Researcher: The binder, a nanobody, covers a surface of helices and adjoining loops on a Streptomyces helix-turn-helix transcriptional regulator.

The target is MTATVQPTLDGTISRNVRARRIARGWTQEEAGRYFGELTGAPWSNAVWSAAERQTRPRDWTATEIALLSRLFACQIGDLFQPETPIPTCPTCGQEVPR

The starting binder is EVQLQASGGGLVQAGGSLRLSCAASGSSFAILSMAWYRQSPGKERELVAKSAFIRKHYADSVKGRFTISNDAAKNTVDLQMNSLKPEDTAVYYCNARVLRLGRSRYGMEEVWGQGTQVTVSS

The two are predicted to dock like this:
């Protein structure tokens, strides 16, 4: 029996961020642009995508986490919750693509 | 609906100071950034200063003399203008970039306040 892989806190944040972006119907380019507006420095599609997918080691800073909660209008603690259900469109009931 | 209310303009002698203030009001929005622009007669409106949550940006002509500051809890942005020059004479406009909360179909929107005149005499 191998040890259970525990999600990292940063990985959990990245998965929540992806789910919330999809729920908003935003492309990764749009999300990066809006978050870059909050920070005052550009976030390209590629930078946002890498942060979402954890394709490189990335630590979310405390300031970035606070701004994510502002961007998505959620509590900071919501970004640390494991396993977010696949969202559905409230108008049509279809699952939002992953 | 978000509205911007600017105040603090007026007439001042060269070398003097003024403080502009802008407040955002309304419900169901998130402010991404706030800024001050100005427009002199015969010129295009130009960015003076912009405050995001981490970084601030200033026009070269005002660096070291003007300071933008914001209070996210009050949704306000102020522009402290020191060492004023006649060249700073303009109508100053408050600007915000916002997202509507609870409406995932809408993207970032730009909102403008009314202009306030700043006149710097020799």
């Amino acid at each position: 029996m191998t040890a259970t892989v525990q999600p990292t806190l940063d990985g959990t944040i990245s998965r929540n961020v992806r789910a919330r972006r999809i729920a908003r119907g935003w492309t990764q380019e749009e999300a990066g642009r809006y978050f870059g507006e909050l920070t005052g420095a550009p976030w390209s599609n590629a930078v946002w995508s890498a942060a979402e997918r954890q394709t490189r080691p990335r630590d979310w800073t405390a300031t970035e986490i606070a701004l994510l909660s502002r961007l998505f209008a959620c509590q900071i603690g919501d970004l640390f919750q494991p396993e977010t259900p696949i969202p559905t469109c409230p108008t049509c009931g279809q699952e939002v693509p992953r | 609906e978000v509205q911007l209310q600017a105040s603090g303009g007026g007439l001042v002698q060269a070398g003097g100071s003024l403080r502009l203030s802008c407040a955002a009001s309304g419900s169901s929005f998130a402010i991404l950034s706030m800024a001050w622009y100005r427009q002199s007669p015969g010129k295009e409106r130009e960015l003076v200063a912009k405050s995001a949550f981490i970084r601030k940006h200033y026009a070269d002509s005002v660096k070291g003399r003007f300071t933008i500051s914001n209070d996210a809890a009050k949704n306000t942005v102020d522009l402290q203008m020191n060492s004023l020059k006649p060249e700073d004479t303009a109508v100053y406009y408050c600007n915000a970039r916002v997202l509507r909360l609870g409406r995932s179909r809408y993207g970032m929107e730009e909102v403008w306040g009314q202009g306030t005149q700043v006149t710097v005499s020799s």

Modeller: Numbering is sequential along each chain, without an antibody scheme. Every structure and binding verdict here comes from prediction rather than measurement.

Researcher: Binder L101, in CDR3, only grazes target A73. Is L101R affinity-enhancing, affinity-reducing or affinity-neutral?

Modeller: Affinity-enhancing, by prediction, so this design becomes the current lead. R101 finds no lasting partner, though binder R105 now rests against target G25. The benefit may be indirect.

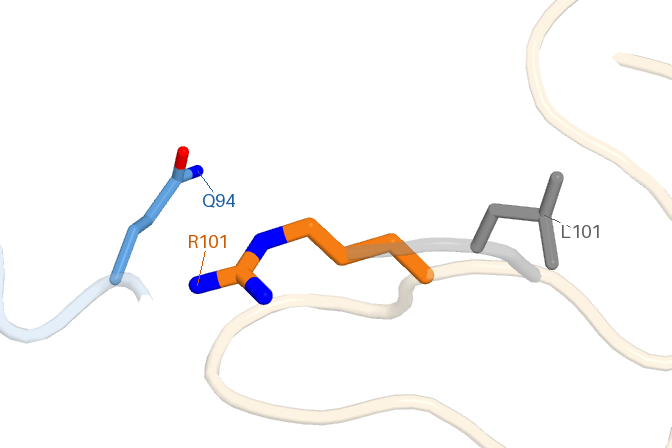
L101R near target Q94, with the old binder overlaid on the new pose, the old side chain gray, the new one orange and the target blue. The close-ups each come from a single predicted structure, whose polar contacts are dashed; the text goes by what most predictions agree on, which may be fewer bonds.

Researcher: Binder L32, in CDR1, sits against target Y34, E37 and L38. In CDR3, R101 is free, while R105 meets target G25 and forms a salt bridge with E30. Verdict on L32M+R101L+R105S?

Modeller: Strongly detrimental in the prediction, with no reliable pose. The design reshapes a nonpolar contact, undoes the earlier edit and removes a paired charge, so the blame cannot be divided.

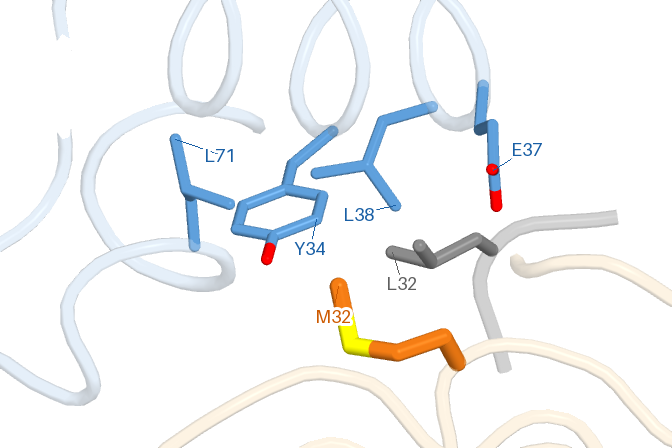
L32M beside target Y34, E37, L38 and L71.

Researcher: Binder F53, in CDR2, touches target L38, L67 and R70, and shares a backbone hydrogen bond with L38. Does F53Y make the binder less effective?

Modeller: No, about equally effective as modelled, and the current lead keeps F53. Tyrosine retains the backbone bond and the packing against L67, but its hydroxyl seems to add nothing.

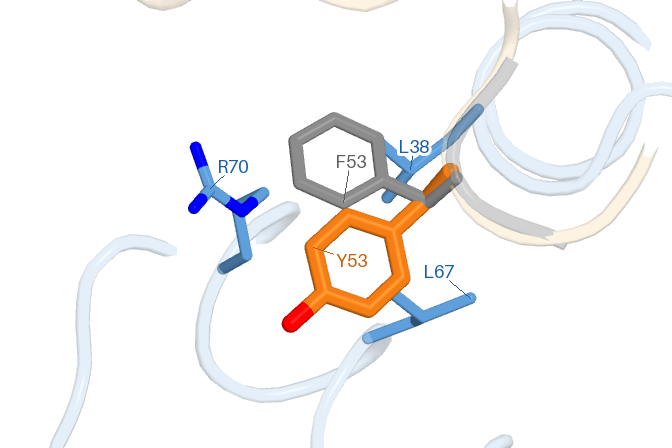
F53Y beside target L38, L67 and R70.

Researcher: Binder I31 brushes target L38 and R70, S104 has no stable partner, and R105 engages target G25 and E30. How would you categorise I31V+S104P+R105K?

Modeller: As predicted to enhance affinity, and all three edits enter the current lead. The backbones of V31 and P104 hydrogen-bond to target R70 and Q94 respectively. K105 keeps the E30 salt bridge, bonds to the backbone of target G25 and leans on W26. Proline may steady CDR3, but no edit can take individual credit.

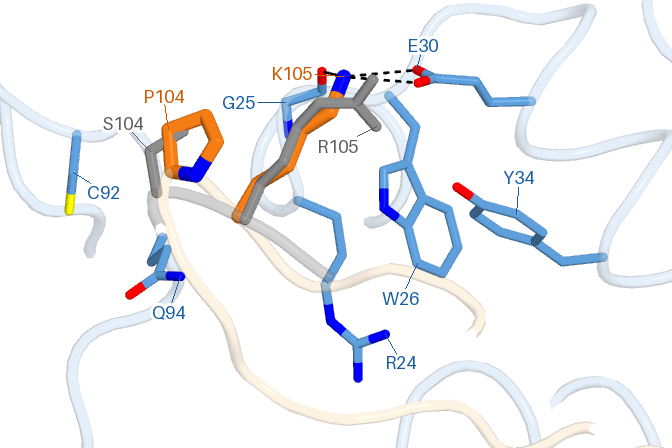
S104P+R105K with target G25, W26, E30 and Q94.

Researcher: Binder L32 still lies against target Y34, E37 and L38. Verdict on L32H alone?

Modeller: The computed effect is severely detrimental, and no dependable pose emerges. A polar, flat imidazole probably substitutes poorly for leucine on this largely nonpolar patch.

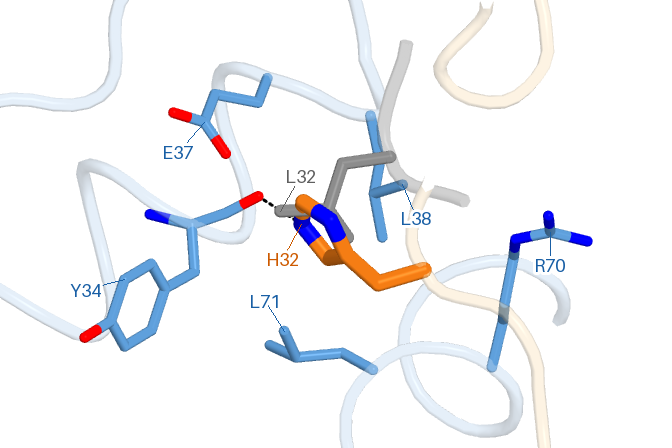
L32H among target Y34, E37, L38, R70 and L71.

Researcher: In CDR3, R103 skims target Q94, Y106 lies on target R24 and W26 with a backbone bond to W26, and M108 covers target Y34 and E37. Does R103G+Y106L+M108P make binding less effective?

Modeller: Yes, far less effective in the model. L106 keeps only the backbone bond, and P108 only Y34. The pose shifts, separating binder L32 from target Y34 and E37 and breaking binder S33's hydrogen bond to E37. CDR3 packing may therefore help seat CDR1.

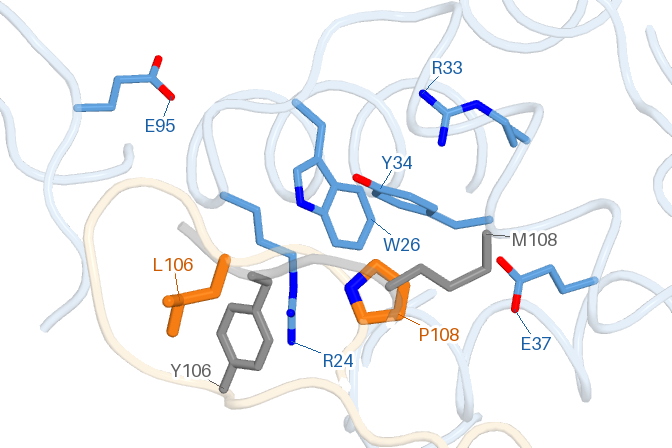
Y106L+M108P with target R24, W26, Y34 and E37.

Researcher: Binder K56, in CDR2, has no regular contact, while R103 borders target Q94 and Y106 holds target R24 and W26. Which category fits K56T+R103G+Y106L?

Modeller: Affinity-reducing, as computed. T56 stays free, G103 grazes target T91 and L106 disengages. Binder K105 loses its salt bridge, and R101 approaches the similarly positive target R24. Losing the aromatic ring while adding a flexible glycine plausibly unsettles the loop.

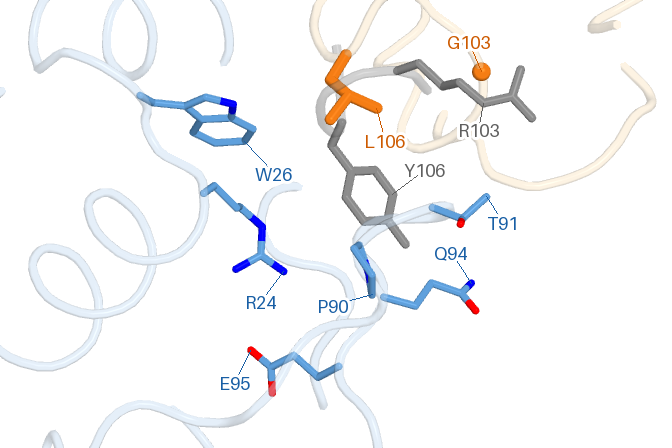
R103G+Y106L with target R24, W26, T91 and Q94.

Researcher: Binder L32 meets target Y34, E37 and L38. In CDR3, L99 rests on target W26 and Y34, and G102 is unengaged. Verdict on L32P+L99A+G102N?

Modeller: Predicted to be highly detrimental, leaving the binder's placement uncertain. Removing both leucines probably strips nonpolar cover from Y34, though their effects are not separated.

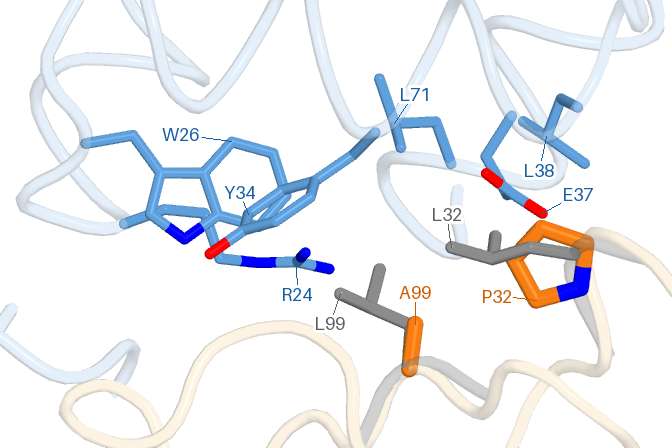
L32P+L99A overlaid on the earlier pose, with target W26, Y34, E37 and L38.

Researcher: Binder R55 pairs its backbone with target T39 and touches G40 and A41. Binder K105 engages target G25, W26 and E30, and M108 covers target Y34 and E37. Is R55G+K105P+M108I less effective?

Modeller: Yes, predicted binding is much poorer, with no trustworthy pose. Lost charge, altered backbone flexibility and a branched replacement for methionine could each contribute.

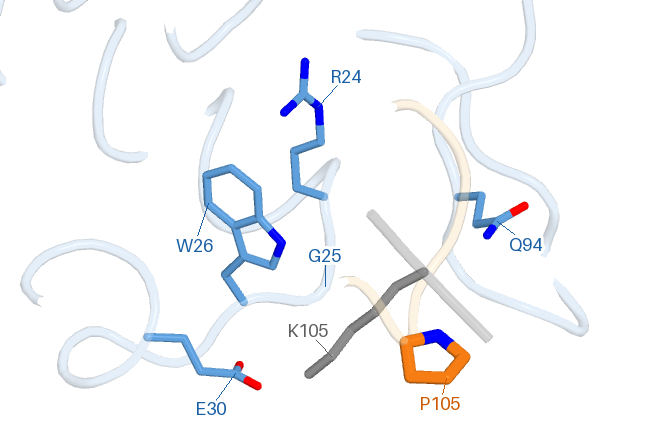
K105P overlaid on the earlier pose, with target G25, W26 and E30.

Researcher: Binder I54, in CDR2, nestles against target T39, T63 and L67 and bonds backbone to backbone with T39. Binder R103 brushes target Q94, to which P104 hydrogen-bonds. Categorise I54D+R103I+P104V.

Modeller: Sharply affinity-reducing in the prediction. None of the new residues holds a contact, and binder F53 leaves target L38. Binder R55 trades its backbone pairing with T39 for another hydrogen bond and packing there. Aspartate is costly to bury, which may dislodge CDR2, although the other edits could matter.

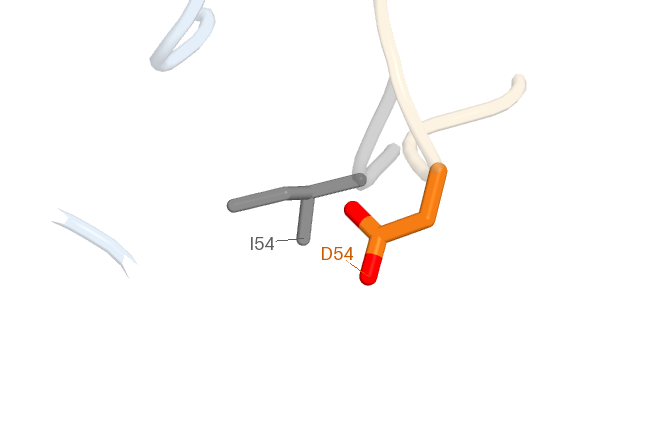
I54D, with the old binder overlaid on the new pose and no target residue near enough to draw.

Researcher: Binder L32 contacts target Y34, E37 and L38, I54 contacts target T39, T63 and L67, and G107 just reaches target Y34. Verdict on L32G+I54P+G107L?

Modeller: Very detrimental as modelled, without a credible pose. Glycine offers no side chain, proline lacks the amide hydrogen used in backbone pairing, and leucine might crowd CDR3. Any could be responsible.

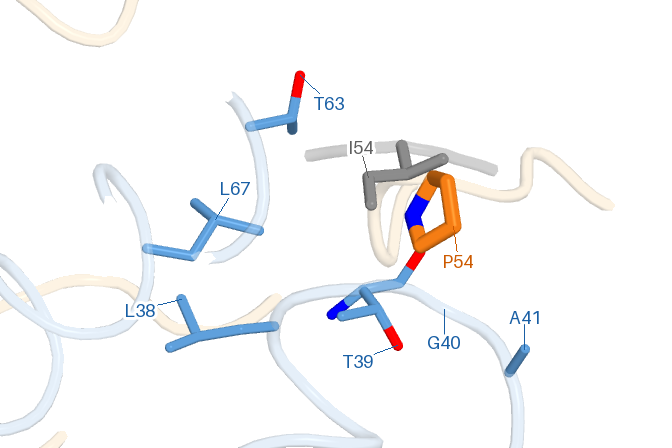
I54P overlaid on the earlier pose, with target T39, T63 and L67.

Researcher: Binder R55 runs along target T39, G40 and A41, P104 bonds to target Q94, and M108 lies over target Y34 and E37. Does R55E+P104G+M108R weaken binding?

Modeller: Yes, it is expected to weaken greatly, and the pose is unresolved. Reversing a charge, loosening CDR3 and putting a charge at a packing position are all possible causes.

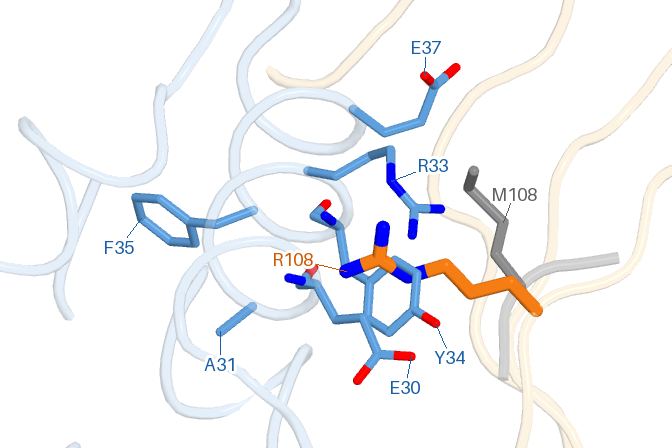
M108R overlaid on the earlier pose, with target E30, R33, Y34 and E37.

Researcher: Binder G102, in CDR3, makes no persistent contact. Where does G102R fall?

Modeller: It reduces predicted affinity. Arginine finds no partner either, and binder I54 loses its backbone bond to target T39. The local contacts do not explain this.

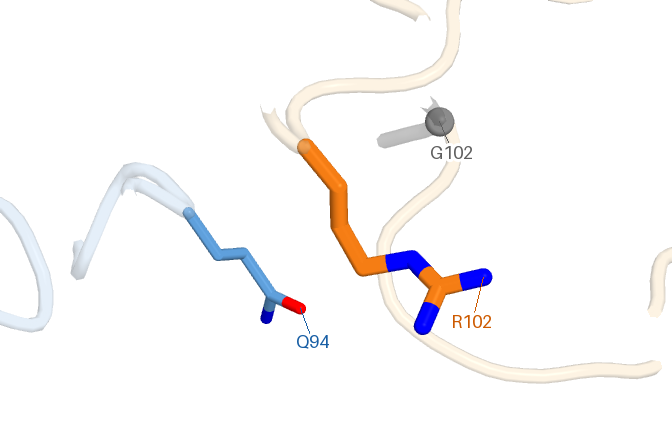
G102R near target Q94.

Researcher: Binder L32 touches target Y34, E37 and L38, F53 touches target L38, L67 and R70, and L99 touches target W26 and Y34. Verdict on L32P+F53Y+L99M?

Modeller: Heavily detrimental, by computation, with no settled pose. F53Y alone changes little, so suspicion falls on the leucine replacements, particularly proline at the sensitive position 32.

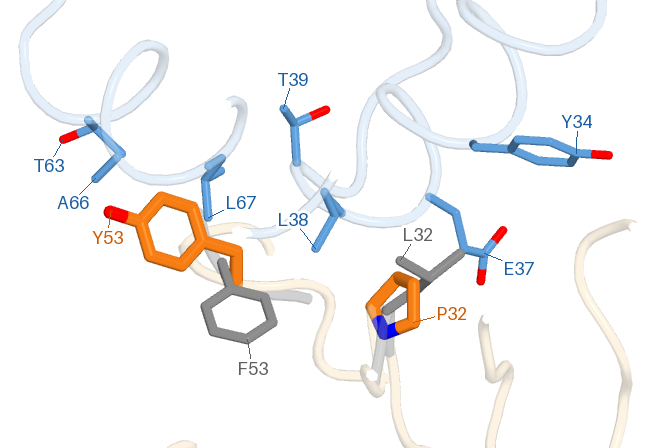
L32P+F53Y overlaid on the earlier pose, with target Y34, E37, L38 and L67.

Researcher: Binder S33 hydrogen-bonds to target E37, P104 bonds to target Q94, and Y106 rests on target R24 and W26. Does S33D+P104E+Y106F leave the binder less effective?

Modeller: Yes, much less, according to the prediction, which cannot place it reliably. Aspartate beside E37 suggests charge repulsion, though that edit is not isolated.

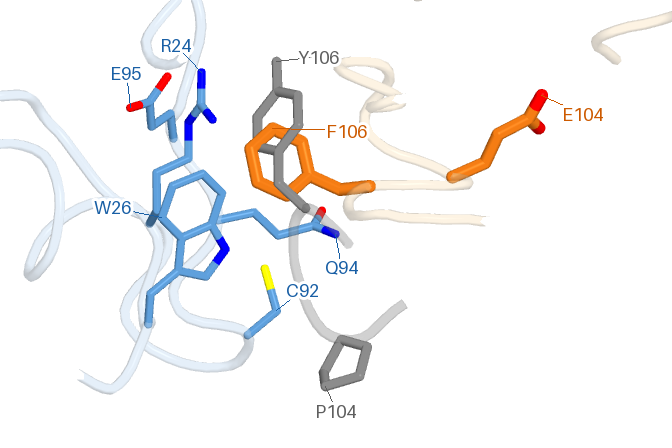
P104E+Y106F overlaid on the earlier pose, with target R24, W26, Q94 and E95.

Researcher: Binder R103 only skims target Q94. Categorise R103G by itself.

Modeller: Affinity-reducing in the model. G103 holds no contact, binder K105 loses its salt bridge to target E30, and Y106 releases target W26. Glycine may loosen the loop that positions those neighbours.

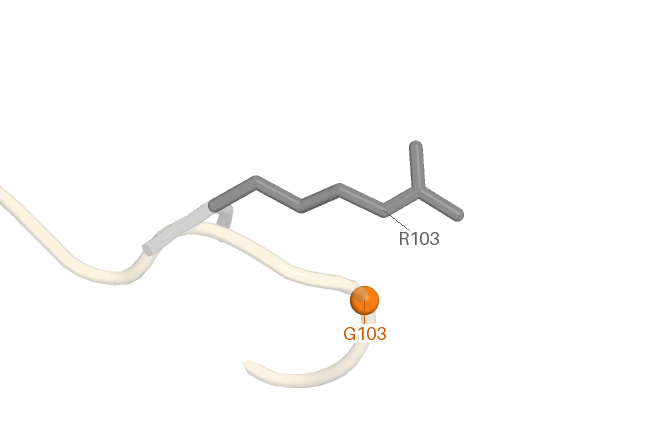
R103G, with the old binder overlaid on the new pose and no target residue within drawing range.

Researcher: Binder M108 spans target Y34 and E37. Verdict on M108P alone?

Modeller: Strongly detrimental, as predicted, with no convincing pose. Proline probably lacks methionine's reach and constrains the backbone. This edit could be enough to explain the large drop with R103G+Y106L+M108P.

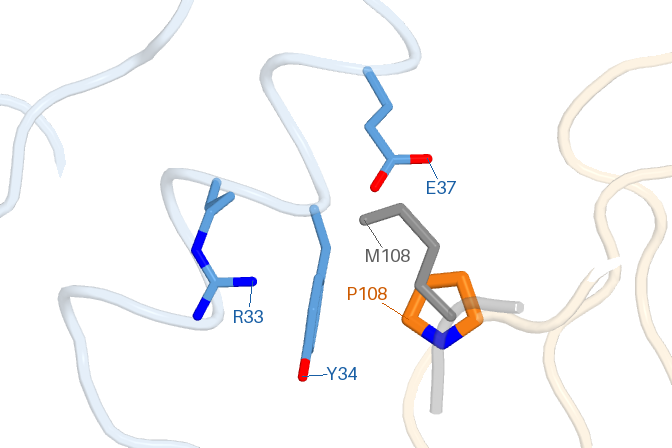
M108P beside target R33, Y34 and E37.

Researcher: Back to binder L32, against target Y34, E37 and L38. Does L32A make binding less effective?

Modeller: Yes, predicted binding falls, though less than with histidine. Alanine reaches only L38. Binder A30 gains contact with target R70, but framework N75 loses its hydrogen bond there, and binder L99 leaves target W26 and Y34. A small nonpolar group apparently fits but underfills the site.

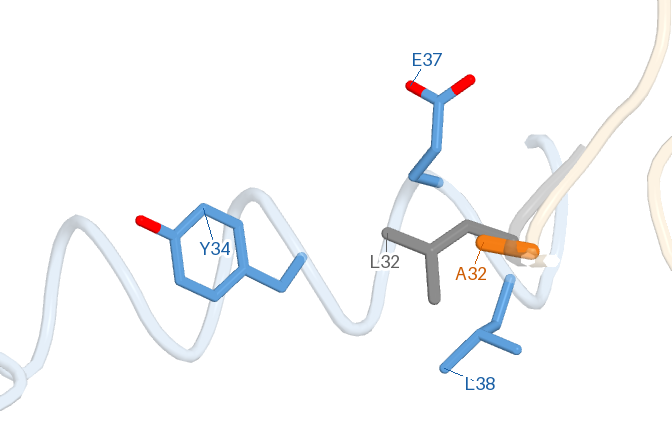
L32A beside target Y34, E37 and L38.

Researcher: Binder A30 lightly touches target R70, as R101 does target E95 and P97, and G107 target Y34. Categorise A30W+R101H+G107P.

Modeller: Greatly affinity-reducing, by prediction. W30 settles on target A73, H101 grazes target C92 and G93, and P107 grazes target E30 and Y34. Binder M108 gains a backbone bond to Y34, but S33 loses packing against target E37, and I54 and N75 lose their bonds to target T39 and R70. The added bulk and rigidity may disturb the wider fit.

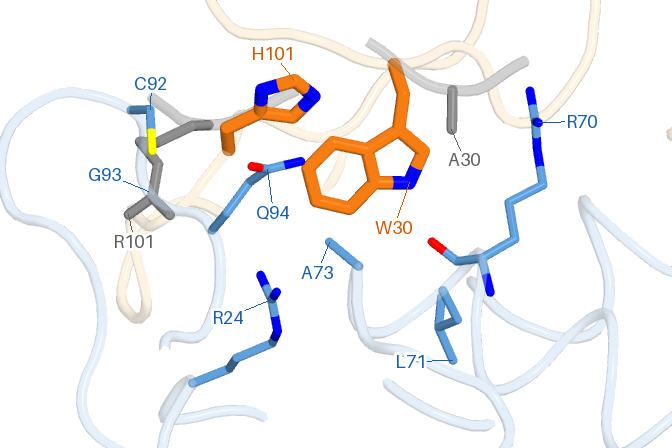
A30W+R101H with target R70, A73, C92 and G93.

Researcher: Which design is best overall?

Modeller: The one carrying I31V+L101R+S104P+R105K, predicted to bind far better than the start, with a confidently modelled interface.

Its sequence is EVQLQASGGGLVQAGGSLRLSCAASGSSFAVLSMAWYRQSPGKERELVAKSAFIRKHYADSVKGRFTISNDAAKNTVDLQMNSLKPEDTAVYYCNARVLRRGRPKYGMEEVWGQGTQVTVSS

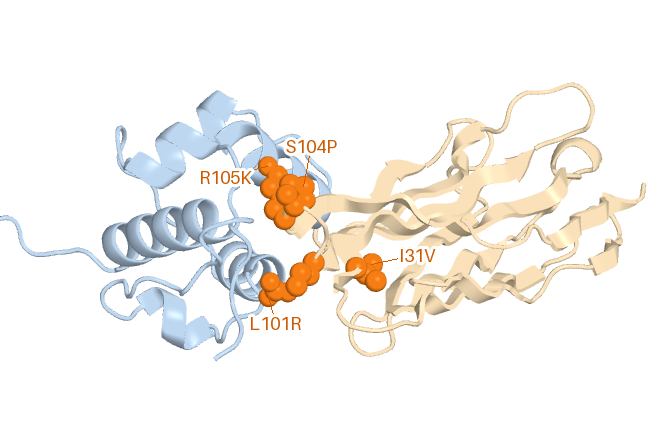
The whole final complex, with the target pale blue, the binder pale orange and side chains that differ from the start as orange spheres.

Researcher: What does this target want from a binder?

Modeller: The predictions favor nonpolar side chains around target Y34, supplied by binder L32, L99 and M108, with single edits supporting L32 and M108 most directly. Target E37 is served by binder S33's hydroxyl and the positive K50 and R97. In CDR2, an aromatic ring at 53 and a nonpolar I54 cover target L67, while the backbone from 53 to 55 pairs with target L38 and T39.

In CDR3, they favor a positive residue at 105 for target E30 and an aromatic Y106 against target R24 and W26. V31, P104 and K105 are supported as a group. They disfavor shrinking L32 or making it polar, proline at 108 and, less certainly, acids at 33 or 54. Even residues with little contact matter, so the predictions also favor keeping binder R101, G102 and R103.